The target is HypA from Clostridia, a protein that helps incorporate nickel into hydrogenase.

Target sequence: MIRTVVCQREGCCGNKFYIETIDNNLEVTCKECGSKYLFDVSYYDFVMLSNCSSCNNDTFKLFRDVEKEGIYAKCSECGEPPEKIYIDADGIQVSYEGKLLHDIKELMYQVDQRVCNLEIKVESMEHSQEVLEESLAYINKYIVDQR

Starting minibinder, 94 residues: GESRREIIERAYRAIDRGDLEGAREALQEYLRQIDESDELGREAARAVREFFPRLDREARSYESMSQEELEELDEIIYWAMLASGIRPEYYALQ

Co-folded model of the target and the binder:
């Protein structure tokens, strides 16, 4: 279910907004009343462009997908979503697909490191178990030989 | 009869349950009551008149509507609320 988002300012019913990325926030400004709303996007490594890449218009309509519990934007003139640019650790723009593949590779590397560490721990436990088994056999032989 | 607010609420509930025909009937009844003497009323009326025939030509059901068509349907209700002096509070940003 899709719902149109409106400005929260009492007496304002605007549905067109300016969007700007400022540090780790999206700043959303109502075109009608100028009220500003901040959304923390520090979990997402992107910059959202303030102008529509298709038609250069600078205002967006916001919608809420109630089933997915998310808010998203569409250009108020042409209906295209705002462009997100993804930036790597060196400050270089990358494609979404390139960033996704890099993040997956990084995750797989971390999983591999955890598996390697577990293997080392299991080998250490196996060695300790072997030492204990040898010690028990030696003690048993010692006891039997004393009578 | 049914007031403009009641008609819009009926359209809303129809959309919530996926009843496109119920929404159409409610919005067509709304058209008969809307004040087209101002811009908001004229825009809401035009949107209703254009939207549903387009869906019919494309043989759309609620389940086959695109995201863009769902956005457009909800905006029609947004415009209808504005033209009737009704504020949709749960559409707020925060």
């Amino acid at each position: 279910m899709i719902r149109t988002v409106v400005c929260q300012r009492e007496g304002c019913c605007g549905n067109k907004f300016y969007i700007e990325t400022i540090d780790n926030n999206l700043e959303v400004t109502c075109k009608e009343c100028g009220s500003k709303y901040l959304f923390d996007v520090s979990y997402y490594d992107f910059v959202m462009l303030s102008n529509c890449s298709s038609c250069n218009n600078d205002t967006f309509k916001l919608f809420r997908d109630v089933e997915k519990e998310g808010i998203y934007a569409k250009c108020s003139e042409c209906g295209e979503p705002p462009e997100k640019i993804y930036i790597d650790a060196d400050g270089i723009q990358v494609s979404y697909e390139g960033k996704l593949l890099h993040d997956i590779k990084e995750l797989m590397y971390q999983v591999d490191q955890r598996v390697c560490n577990l293997e080392i721990k299991v080998e250490s436990m196996e060695h300790s178990q072997e030492v204990l088994e040898e010690s028990l056999a030696y003690i048993n032989k010692y006891i039997v030989d004393q009578r | 009869g049914e007031s403009r607010r009641e008609i819009i609420e009926r359209a809303y509930r129809a959309i919530d349950r996926g009843d496109l025909e119920g929404a159409r009937e409610a919005l067509q009844e709304y058209l008969r009551q809307i004040d087209e003497s101002d811009e908001l009323g004229r825009e809401a009326a035009r949107a209703v008149r254009e939207f549903f025939p387009r869906l019919d030509r494309e043989a759309r059901s609620y389940e086959s509507m695109s995201q863009e068509e769902l956005e457009e349907l909800d905006e029609i209700i947004y415009w209808a609320m504005l033209a009737s002096g009704i504020r949709p509070e749960y559409y707020a940003l925060q």

The site spans several HypA strands and the loop from V5 to N15. The binder's fourth helix lies against the strands, its first helix meets target M1 and R3, and its C-terminal tail follows the loop. All structures and outcomes here are computed rather than measured, so real binding may differ. Each design is made from the best so far, the incumbent, and compared with it.

Q: Before I order E89P, is it predicted to hurt binding?

A: No, it is predicted to help, and it is carried forward. In the binder's tail, E89 has no steady target contact, and proline only grazes target V6. Contacts do not explain the gain, though proline may usefully stiffen the tail.

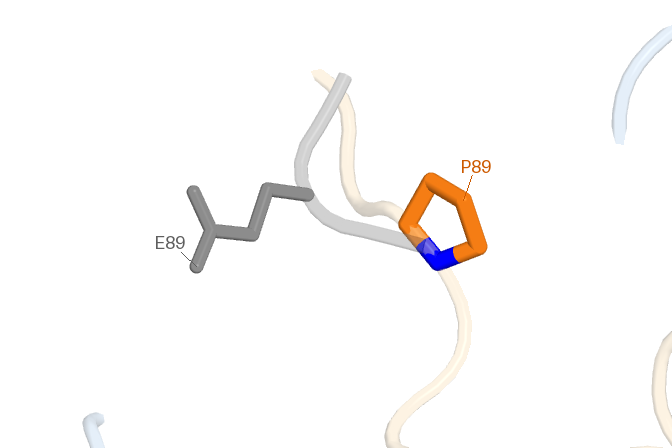
E89P, old side chain gray and new orange, with no target residues (blue in close-ups) near enough to draw. The close-ups each come from a single predicted structure, whose polar contacts are dashed; a bond that most other predictions lack is treated as absent in the text.

Q: If P88N were built, would it be expected to beat the incumbent?

A: Probably not; it falls short. Tail residue P88 rests against target C13, whereas asparagine finds no steady partner. Binder R87 also loses hydrogen bonds to the backbone of target C7 and C12, suggesting that the rigid proline positions its neighbor.

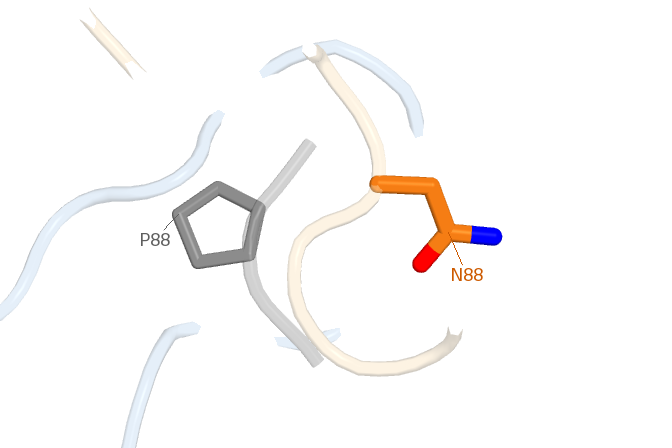
P88N, with the old binder laid onto the new pose and no target residue near enough to draw.

Q: Would you expect Y90V+A92L to loosen the binder's hold?

A: No, the predicted hold tightens, and both tail changes stay. A92 offers a backbone hydrogen bond to target R64, while L92 reaches a hydrophobic patch of target V5, F17, V28, Y37, F39 and L62. Y90 lies against target V6 and Q8, while V90 meets R3 and R64 and pairs backbones with V6. Burying leucine plausibly helps, but neither change is tested alone.

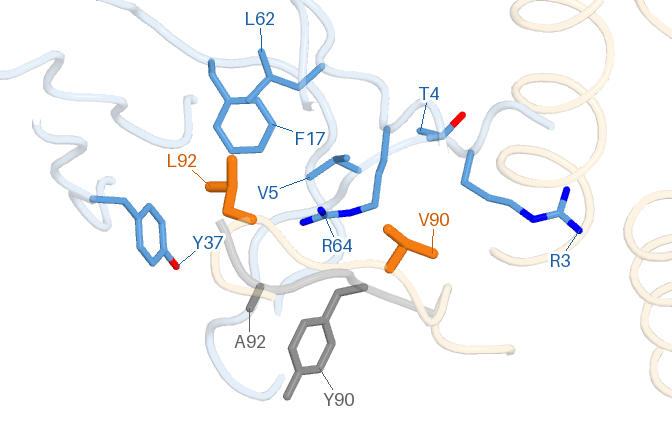
Y90V+A92L among target R3, V5, F17, Y37, L62 and R64, with the old binder laid onto the new pose.

Q: Could you check whether V90T+L93N gives HypA a stronger predicted partner?

A: No, an equivalent one, so the incumbent stays. Threonine, branched like valine, keeps the backbone pairing with target V6 while trading R3 and R64 for Q8. Tail residue L93 touches target Q8, Y37 and F39, whereas asparagine only brushes the surface, so that packing appears dispensable.

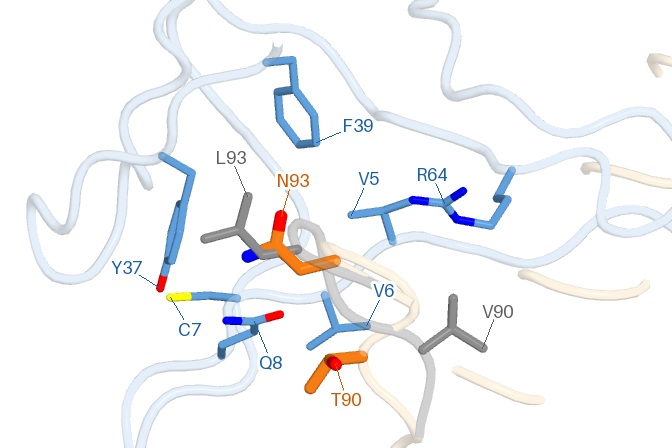
V90T+L93N beside target V6, Q8, Y37, F39 and R64.

Q: Before E75D+V90T goes on the order sheet, does it hurt binding?

A: Yes, predicted binding suffers, and the pair is dropped. On the fourth helix, the shorter D75 keeps the salt bridge to target K61 but loses the packing against it. T90 touches target V6 and Q8, this time without the backbone pairing. Either loss could matter.

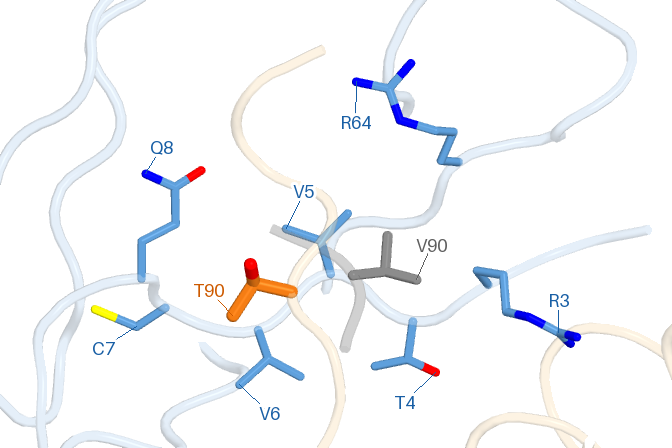
V90T beside target R3, V6, Q8 and R64.

Q: Assuming Y91W were built, would it be expected to outdo the incumbent?

A: Probably not; it does worse. The tail's Y91 lies against target V6 and Q8, and its backbone hydrogen-bonds to R64. Tryptophan instead leans on R3 and R64 without that bond. Binder Y78 and R87 lose contacts too, so the larger ring may disturb the fit.

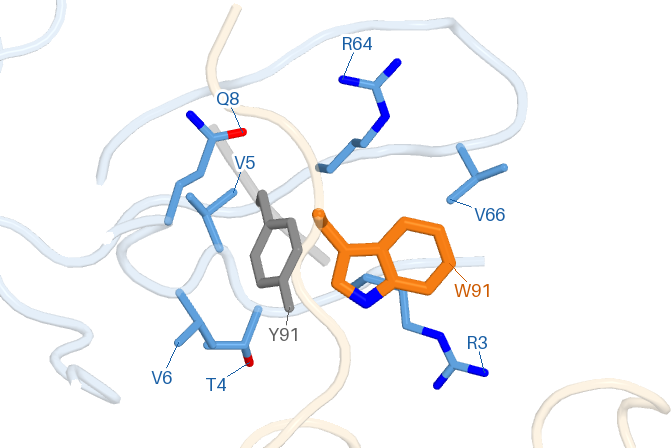
Y91W beside target R3, V6, Q8 and R64.

Q: Should I expect D74A+R87H to loosen the hold?

A: Yes, the modelled hold loosens greatly. On the fourth helix, D74 forms a salt bridge with target R3 and hydrogen bonds with T4, which alanine's methyl cannot do. In the tail, histidine bonds to the backbone of target C12 instead of Q8 and R9. Binder V90 also loses its backbone pairing, and the blame cannot be divided.

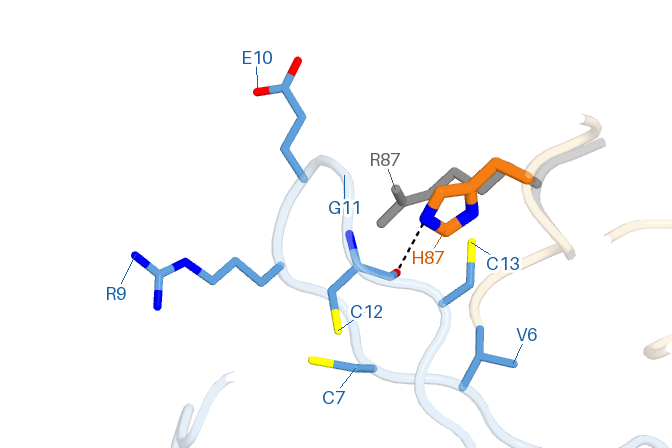
R87H beside target C7, R9, C12 and C13.

Q: Could you check whether E75Y+L93N makes a stronger partner than the incumbent?

A: No, a far weaker one is predicted. Tyrosine gives up the salt bridge to target K61 and barely reaches it. N93 keeps target Q8 but leaves Y37 and F39. Since L93N is tolerated alongside V90T, losing the acid at 75 is the likelier cause.

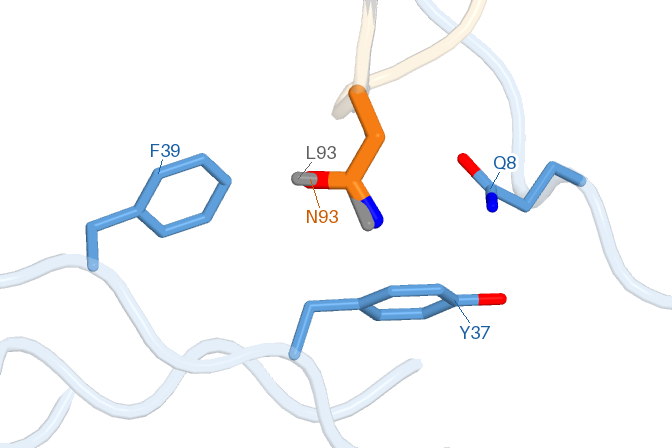
L93N beside target Q8, Y37 and F39.

Q: Before I order E71Y+Y91M, does it hurt binding?

A: Yes, computed binding suffers badly. On the fourth helix, Y71 still touches target I2, F63 and Y72, but lacks glutamate's hydrogen bond to Y72 and salt bridge to K74. M91 only skims target V5 and V6 and loses the bond to R64. Both changes may contribute.

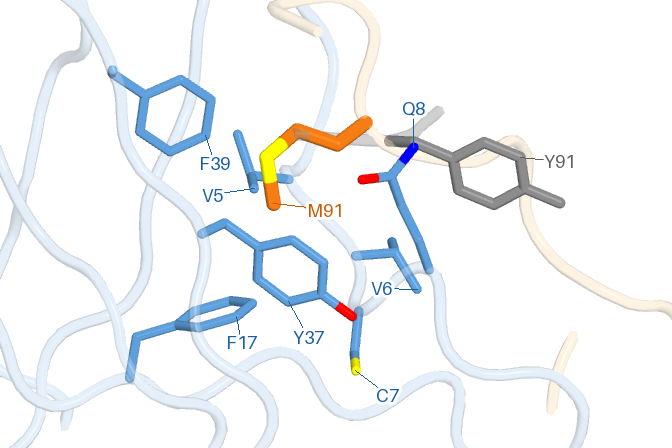
Y91M near target V5, V6, Q8 and F17.

Q: If D74N+Y78R were built, would it be expected to beat the incumbent?

A: Probably not; it falls far short, with no reliable pose to read contacts from. Asparagine removes the charge facing target R3. Arginine replaces a fourth-helix ring that covers target T4, V6 and N15 and hydrogen-bonds to the C13 backbone. A more positive helix may suit this basic surface poorly.

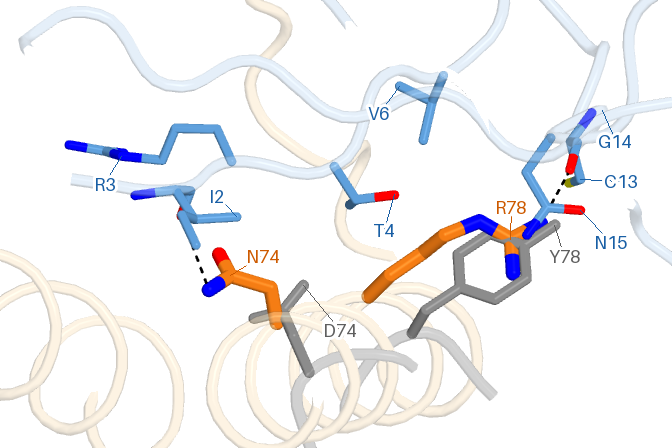
D74N+Y78R near target R3, T4, V6, C13 and N15.

Q: Would you expect Q67I+V90S to weaken the grip?

A: No, the predicted grip is about the same, and the incumbent stays. Q67, on the fourth helix, touches target I2 and Y72, while isoleucine barely reaches Y72. Serine loses valine's packing but keeps the backbone pairing with target V6 and adds a side-chain hydrogen bond there, which may compensate.

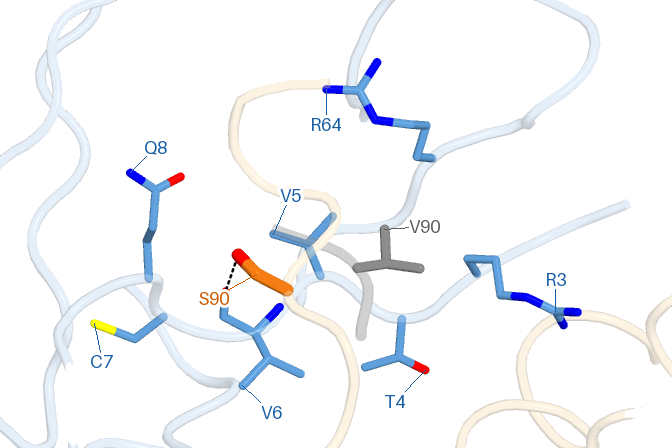
V90S beside target R3, V6, Q8 and R64.

Q: If you have time, does L70Q+L93N give HypA a stronger partner?

A: Yes, a stronger one is predicted, and it becomes the incumbent. On the fourth helix, Q70 touches target I2 as leucine does. N93 leaves target Y37 and F39, but its amide adds a hydrogen bond to Q8. Binder I15 and Y62 now reach target M1, and Y62 bonds to the I2 backbone. The gain may come from either change or both.

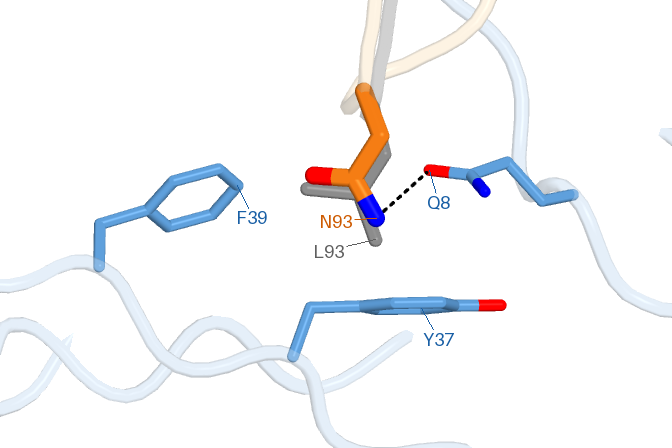
L93N with target Q8, Y37 and F39.

Q: Before I put E75K+Y91R on the order sheet, does it hurt binding?

A: Yes, predicted binding suffers greatly, and the binder cannot be placed with confidence. Lysine reverses the charge that pairs with target K61, while arginine replaces the ring lying on V6 and Q8, near R64. Repulsion is plausible, but there are no dependable contacts to confirm it.

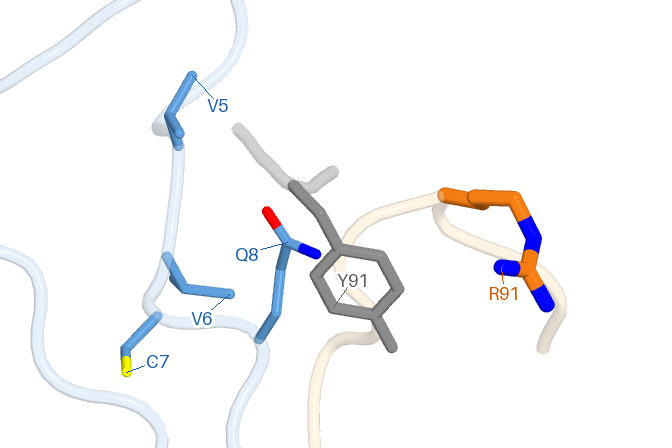
Y91R, laid onto the earlier design's pose, near target V5, V6, C7 and Q8.

Q: Assuming D74Q were built, would it be expected to beat the incumbent?

A: Probably not; it falls far short. Glutamine still touches target I2 and R3 and hydrogen-bonds to the target backbone, but loses the R3 salt bridge and the bond to T4's side chain. Binder Y12 also loses R3. This lone change suggests that the position needs a short acid, and that polarity is not enough.

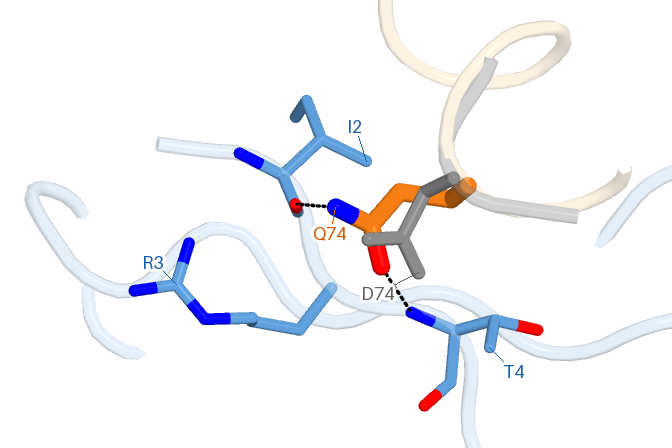
D74Q beside target I2, R3 and T4.

Q: Would you expect Q70W+Y78N to loosen the hold?

A: Yes, the predicted hold is far looser, and no trustworthy pose emerges. Tryptophan may crowd target I2, and asparagine is probably too small to replace tyrosine across T4, V6 and N15. Without a pose, both explanations remain guesses.

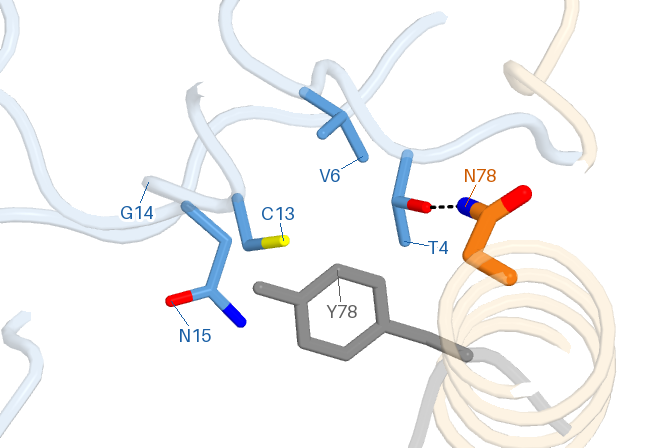
Y78N near target T4, V6, C13, G14 and N15.

Q: Could you check whether V48I+E75D makes a stronger predicted partner?

A: No, an equivalent one, so neither change is kept. Position 48, on the third helix, has no steady target contact either way. D75 keeps the salt bridge to target K61 and trades packing there for a hydrogen bond to N15. Charge seems to matter more than length here.

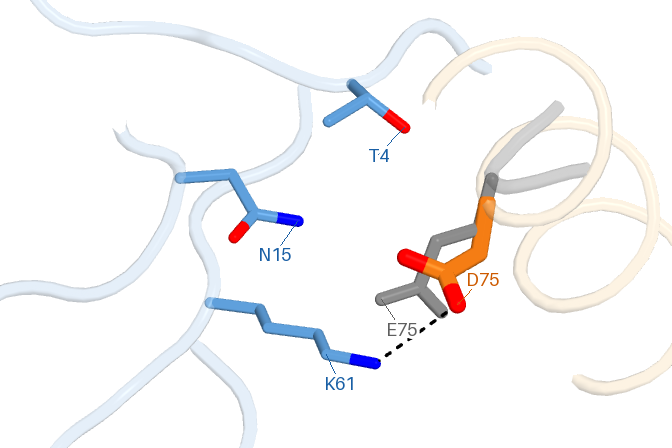
E75D beside target T4, N15 and K61.

Q: Before I order L82Y+L92A, does it hurt binding?

A: Yes, modelled binding suffers severely. On the fourth helix, Y82 touches target C13 as leucine does. A92, however, touches only target Q8, vacating the hydrophobic patch that L92 fills. That is the likelier cause, although the changes are not tested separately.

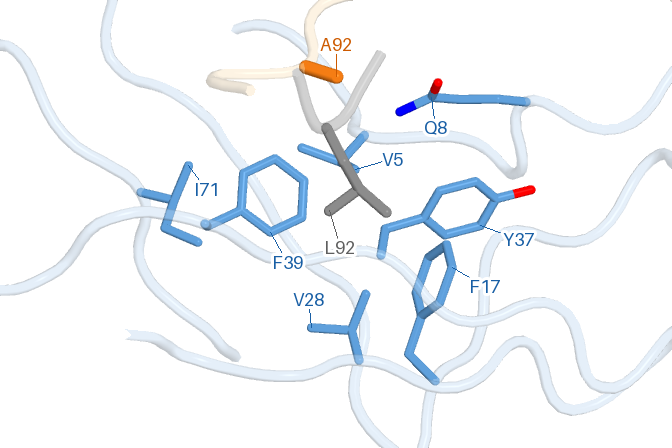
L92A among target V5, Q8, F17, V28, Y37 and F39.

The best design overall carries L70Q+E89P+Y90V+A92L+L93N. It is predicted to bind far better than the start, with a confidently modelled interface.

Final sequence: GESRREIIERAYRAIDRGDLEGAREALQEYLRQIDESDELGREAARAVREFFPRLDREARSYESMSQEEQEELDEIIYWAMLASGIRPPVYLNQ

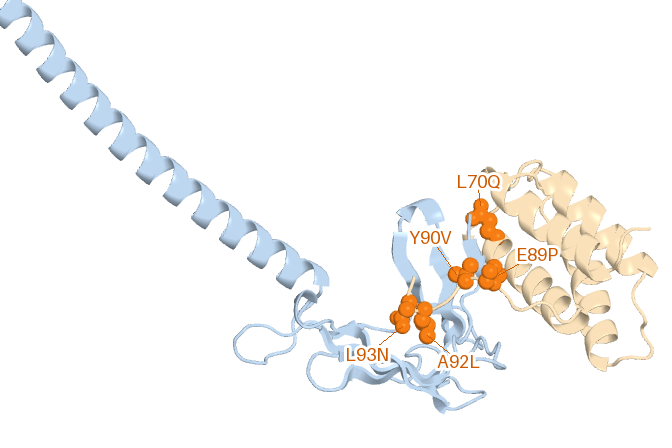
The final complex, with HypA pale blue, the binder pale orange and side chains that differ from the start as orange spheres.

The predictions favor an acidic face on the binder's fourth helix, with E71 meeting target K74, D74 meeting R3 and T4, and E75 meeting K61. The evidence is clearest for aspartate at 74, while 75 can take either acid in some settings. Beside them, an aromatic Y78 covers target T4, V6 and N15, though it is only ever changed with another position.

In the tail, they favor prolines at 88 and 89, a compact residue at 90 that pairs backbones with target V6, tyrosine at 91, and leucine at 92 to fill the hydrophobic patch. R87 supplies hydrogen bonds to the target loop's backbone, and 70 and 93 accept polar amides. They argue against neutralizing or reversing the helix's interface acids, replacing P88 or Y78, enlarging 91 to tryptophan, or shrinking the side chain at 92.